Q: What is the target?

A: It is an NADP-dependent oxidoreductase domain-containing protein. The structures and effects described here all come from a structure prediction model, with no binding measurements behind them.

Q: The target sequence is: MKYRVLGKTGVKVSEVGFGAWAIGGNAHGNSYGPTDDKSSLEAVKKALDLGCTFFDTADAYGHGHSEEILGKALAGRRDEVVIATKVGGDFYHGAPRMNFTLEYILFALQKSLDRLQTDHVDLYQLHNPPSHLIKNPRIFQFLDDLKKTKKIHHYGISIHDPAEGILAMKSGRPSTIQVVYNILRQEAKNELFGLAKANKVAIIAREPLANGFLTGKHKPEETFPEGDIRHNFPRKYIAGMAQAAEKLRFLEHRGRTLAQAAIRFALDNPDVSTTIPGAKTPEQVQENLQASELPPLTGEDLMRIRHLRESSFE

The starting design, a 70-residue minibinder, is: MRSHFENVEEAIEAFKQNASPRERRTLEKLLKDEEMSRALRKALKFALPFGADALRDILYMFVGMIEFLQ

Where does it sit?

A: The binder's helices 3 and 4 lie against a largely nonpolar target patch around F233, P234 and Y237. The site also includes the target's charged D161, E164, R185, E187 and K236, and its loop carrying R97 and M98. Each mutant is compared with the parent, meaning the best design so far, and every edit is in the binder.

Q: What does F50->W + F62->S do?

A: F50 in helix 3 rests on the target's H28 and G29, and F62 in helix 4 on its P234. The mutant is predicted to bind worse, so the parent stays. No reliable pose emerges. Serine may leave the proline poorly covered, though the bulkier tryptophan could also be responsible.

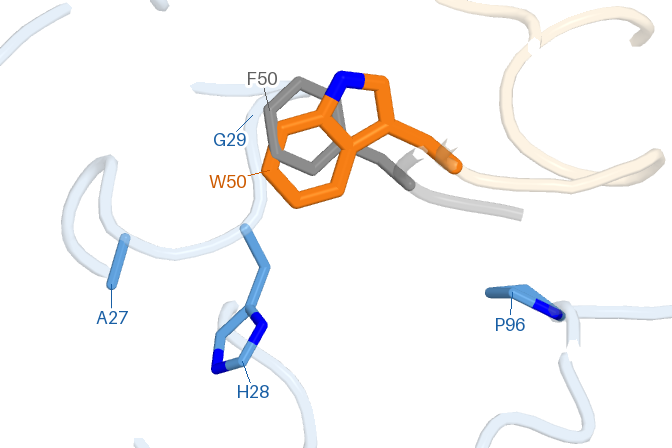
F50->W near target H28, G29 and P96, with the old side chain gray, the new one orange and target residues blue. In every panel, a dashed line is a polar contact in that particular model; some don't hold up in repeat predictions, and the text doesn't count them.

Q: And G64->N + M65->I?

A: Both are in helix 4, where G64 grazes target R185 and M65 lies against target F233, P234 and Y237. Predicted binding is worse, and neither edit is kept. The binder's placement is uncertain. Branched isoleucine may fit less well than flexible methionine, or asparagine may crowd the interface.

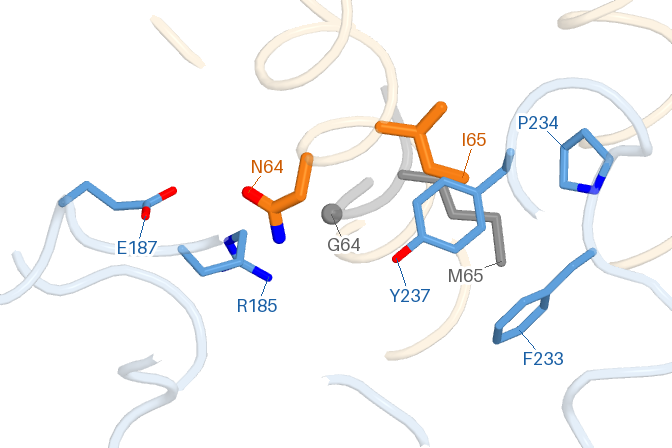
G64->N + M65->I beside target R185, F233, P234 and Y237.

Q: How about R2->E + S20->Y?

A: Of these loop residues, R2 has no lasting target contact, while S20 hydrogen-bonds to target D161. The mutant is predicted to bind about as well as the parent, which stays. E2 remains free, and Y20 touches the target's S131, D161, A163 and E164. That packing may offset losing the hydrogen bond and binder R22's contact with D161.

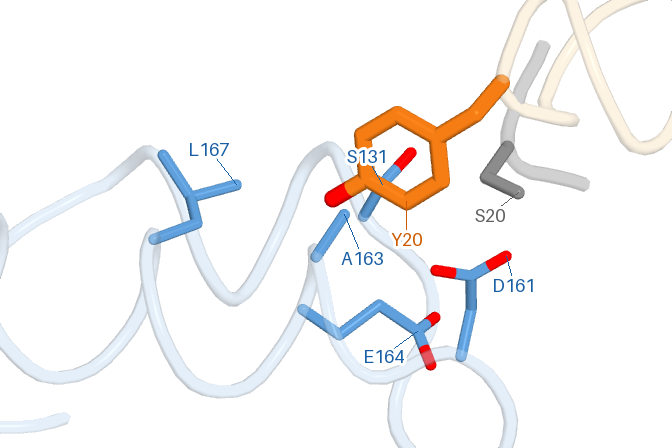
S20->Y among target S131, D161, A163 and E164.

Q: What happens with M1->D + E35->T?

A: The N-terminal M1 touches target M98. E35 in helix 3 holds target K236 through packing, a salt bridge and a hydrogen bond to its backbone. This pair is predicted to bind worse and is dropped. There is no dependable pose to inspect, but short, neutral threonine cannot replace the salt bridge, and aspartate probably suits M98 poorly.

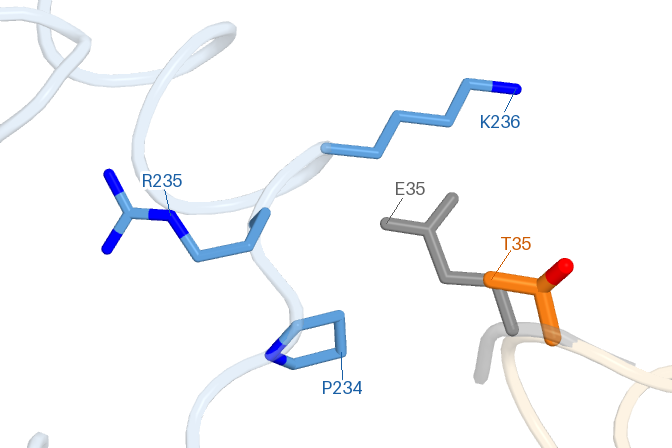
E35->T beside target P234, R235 and K236.

Q: What of N18->D + D53->G?

A: N18 in helix 1 only brushes the target's P130, S131 and H132, and D53 in helix 4 sits against its G89. The mutant is predicted to bind better and becomes the parent. D18 hydrogen-bonds to the S131 backbone, while G53 hardly reaches target M98. The pose shifts, letting binder G51 and R56 bond to the target backbone at P96 and P129, respectively, as S20 and R22 leave target D161. Aspartate may be a better hydrogen-bond acceptor at 18, and removing the charge at 53 may let helix 4 settle, but the effects cannot be separated.

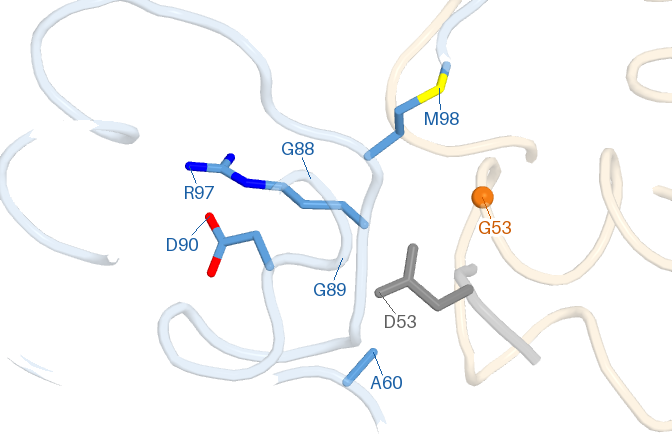
D53->G near target G88, G89 and M98.

Q: How does E35->Y + Q70->S fare?

A: E35 forms a salt bridge with target K236 and bonds to the backbone there and at R235. The terminal Q70 uses its own backbone to bond to target S312. Predicted binding is far worse, and the parent stands. The binder cannot be placed with confidence. Losing the acid at 35 is the likelier cause, since serine could still make a backbone bond.

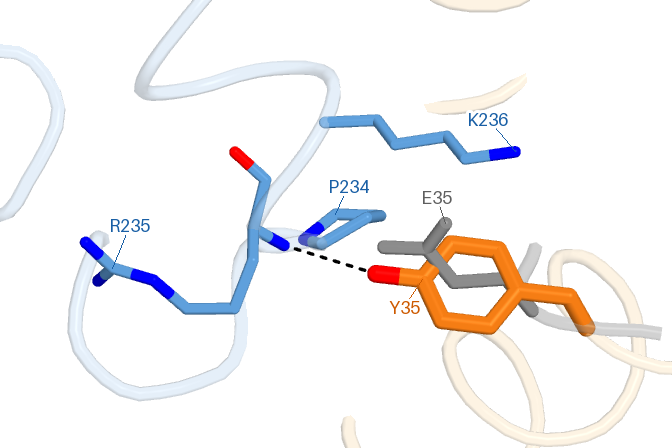
E35->Y next to target P234, R235 and K236.

Q: And F46->K + F50->Q?

A: In helix 3, F46 skims target N232, and F50 now leans on target P96. This mutant is predicted to bind better, so both edits carry forward. K46 forms a salt bridge with target E226, while Q50 only grazes the target's H28, P96 and R97. Polar side chains may suit this edge of the site, with the new charge pair a plausible contributor.

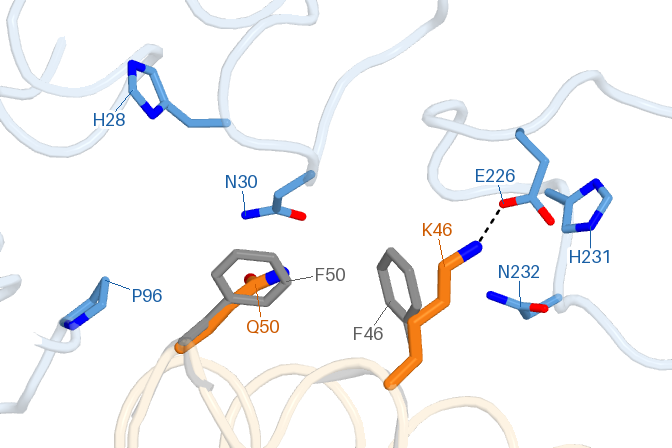
F46->K + F50->Q with target H28, P96, E226 and N232.

Q: What comes of D57->Q + F62->L?

A: In helix 4, D57 touches and hydrogen-bonds to target H160, and F62 covers target P234. The pair is predicted to bind far worse and is set aside. No trustworthy pose results. Glutamine may disturb the histidine bond, or leucine may miss the ring-on-proline packing that phenylalanine offers.

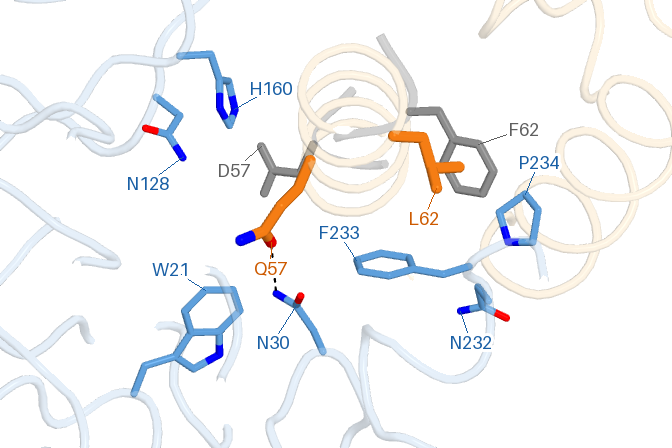
D57->Q + F62->L around target N128, H160, F233 and P234.

Q: What about E23->K + G53->L?

A: E23 in helix 2 lies against target D161, acid beside acid, and G53 scarcely meets target M98. The mutant is predicted to bind far better and is the new parent. K23 still touches D161 and forms a salt bridge with target E187. L53 nestles against the target's G88, M98 and N128, while binder M1 gains contacts with target P130 and H132. Lysine probably turns repulsion into attraction while leucine fills a gap, though their shares are unknown.

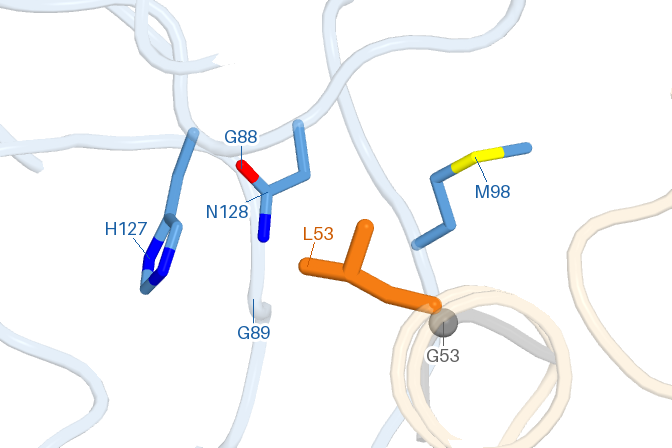
G53->L among target G88, M98 and N128.

Q: What does D33->A + L53->Y do?

A: D33, in a loop, pairs with target K236, and L53 has the packing just described. Binding is predicted to be far worse, so neither edit stays. A33 has no stable contact. Y53 touches the target's G88, G89, M98 and H127 and hydrogen-bonds to H127, but binder M1 loses its contacts. Tyrosine may be too bulky despite its new bonds, or the lost salt bridge may matter more.

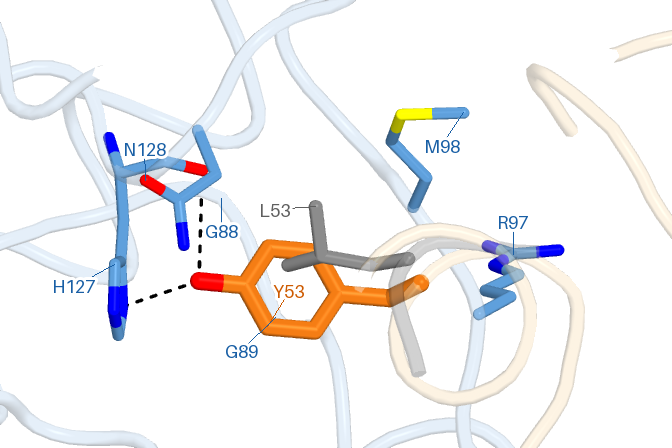
L53->Y among target G88, G89, M98 and H127.

Q: And K23->R + A43->H?

A: K23 contacts the target's D161 and E187, while A43 in helix 3 lightly meets its N232. The mutant is predicted to bind far worse, leaving the parent in place. Its pose is too uncertain to explain why. Arginine keeps the charge, so its different shape or crowding by histidine may be at fault.

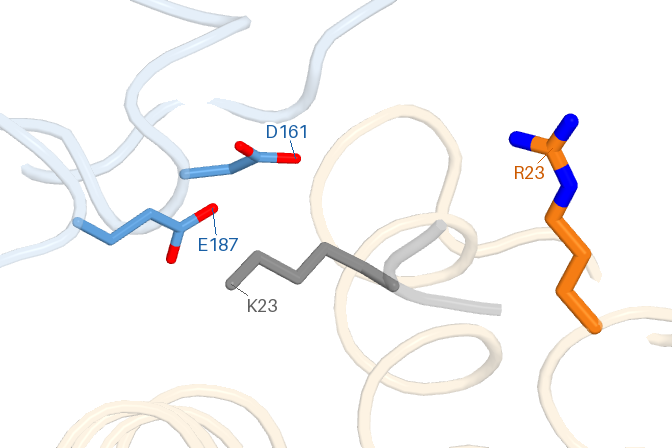
K23->R laid onto the parent's pose, beside target D161 and E187.

Q: How about S3->D + R38->E?

A: Loop residue S3 touches target R97 and shares a backbone hydrogen bond with target M98. R38 in helix 3 has no regular target partner. Predicted binding is essentially unchanged, and the parent is retained. D3 keeps the R97 contact and E38 stays free, but the M98 bond disappears, as does binder G51's bond to target P96. Those bonds may matter little, or an acid near arginine may compensate.

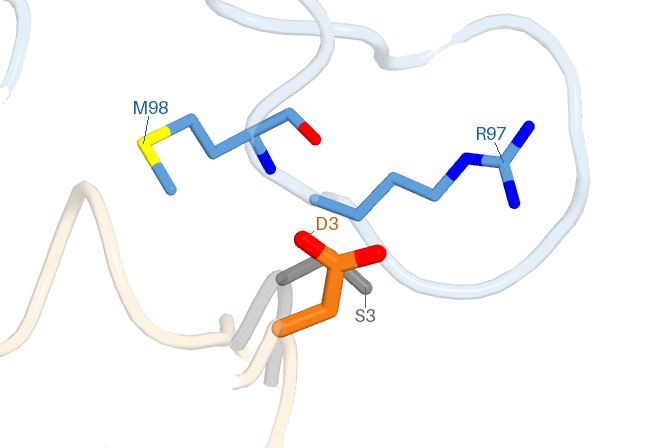
S3->D beside target R97 and M98.

Q: What if the pair is S3->D + S20->T?

A: S3 has those same contacts, and S20 in this parent again bonds to target D161. The mutant is expected to bind about the same and is not adopted. D3 touches target R97, and T20 preserves the D161 bond, presumably because it retains a hydroxyl. Binder E35 gains a salt bridge with target K236, without evident net benefit.

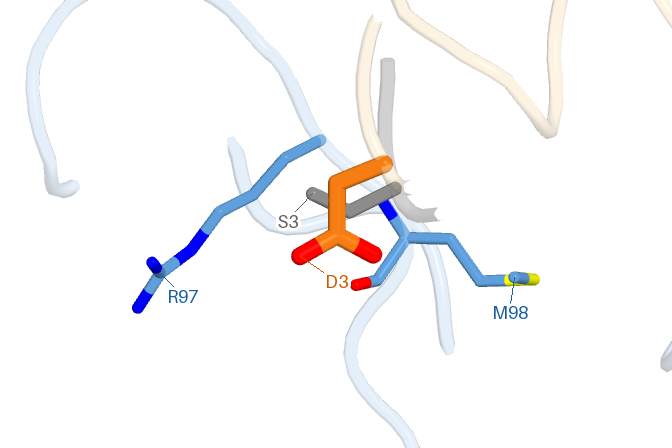
S3->D with the target's R97 and M98.

Q: What happens with D18->A + E67->Y?

A: D18 lies against target P130 and hydrogen-bonds to its S131 and H132. E67 in helix 4 pairs with target R185, close to the acidic E187. This mutant is predicted to bind worse and is discarded. A18 makes only glancing contact, and Y67 rests on R185 and E187. The pose shifts, with binder K23 switching from target E187 to E164. The new packing probably fails to repay the lost hydrogen bonds and the R185 salt bridge.

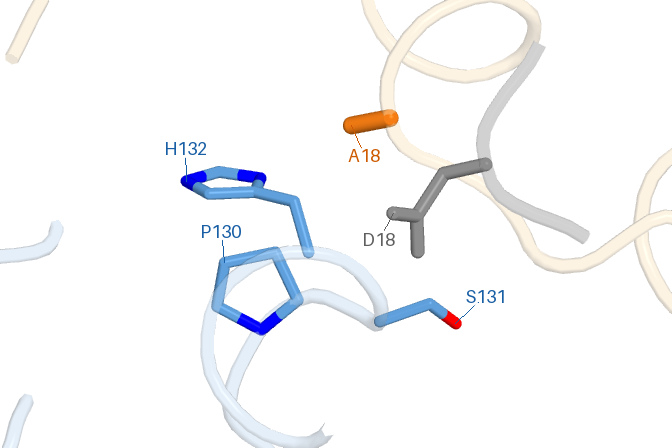
D18->A near target P130, S131 and H132.

Q: And S3->N + K46->R?

A: S3 meets the target's R97 and M98, and K46 pairs with its E226. Predicted binding is about level, so the parent remains. N3 touches both R97 and M98 and bonds to the M98 backbone. R46 trades the salt bridge for a hydrogen bond to target N232, suggesting that this edge accepts alternative polar contacts.

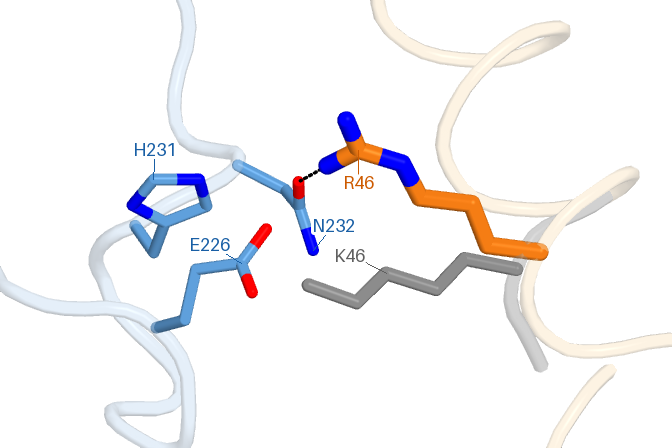
K46->R near target E226, H231 and N232.

Q: Which design comes out best?

A: The one carrying N18->D + E23->K + F46->K + F50->Q + D53->L, which is predicted to bind far better than the start and has a confidently modelled interface. Its sequence is: MRSHFENVEEAIEAFKQDASPRKRRTLEKLLKDEEMSRALRKALKKALPQGALALRDILYMFVGMIEFLQ

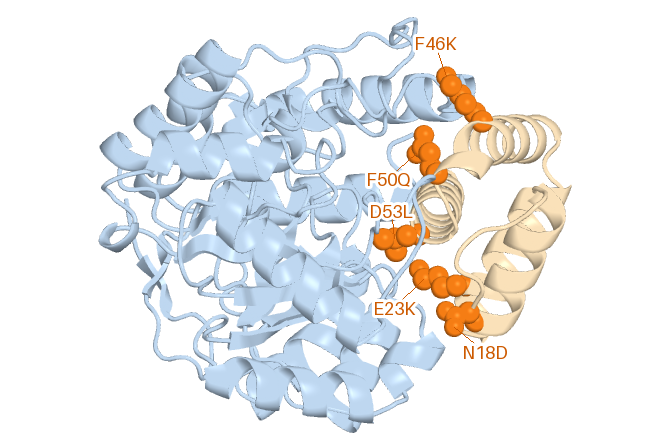
The whole final complex, with the target pale blue, the binder pale orange and side chains that differ from the start as orange spheres.

Q: What does this target want from a binder?

A: The predictions favor a nonpolar face, made of binder M36, M61, F62, M65, F68 and L69, over the target patch around P234 and Y237, plus a medium-sized hydrophobic residue at 53 against target M98.

Around these, they favor acids at binder 33 and 35 for target K236 and at 67 for R185, and lysine at 23 for target D161 and E187. Aspartates at binder 18 and 57 supply hydrogen bonds to the target's S131, H132 and H160. A basic residue suits position 46 alongside glutamine at 50, while 3 and 20 tolerate some variety.

Because the edits come in pairs, single-position lessons remain inferences. With that caution, the predictions argue against removing the acids at 18, 33, 35, 57 or 67, shrinking F62, replacing M65 with isoleucine, placing an acid at 23, or adding bulk at 43, at 64 or beyond leucine at 53.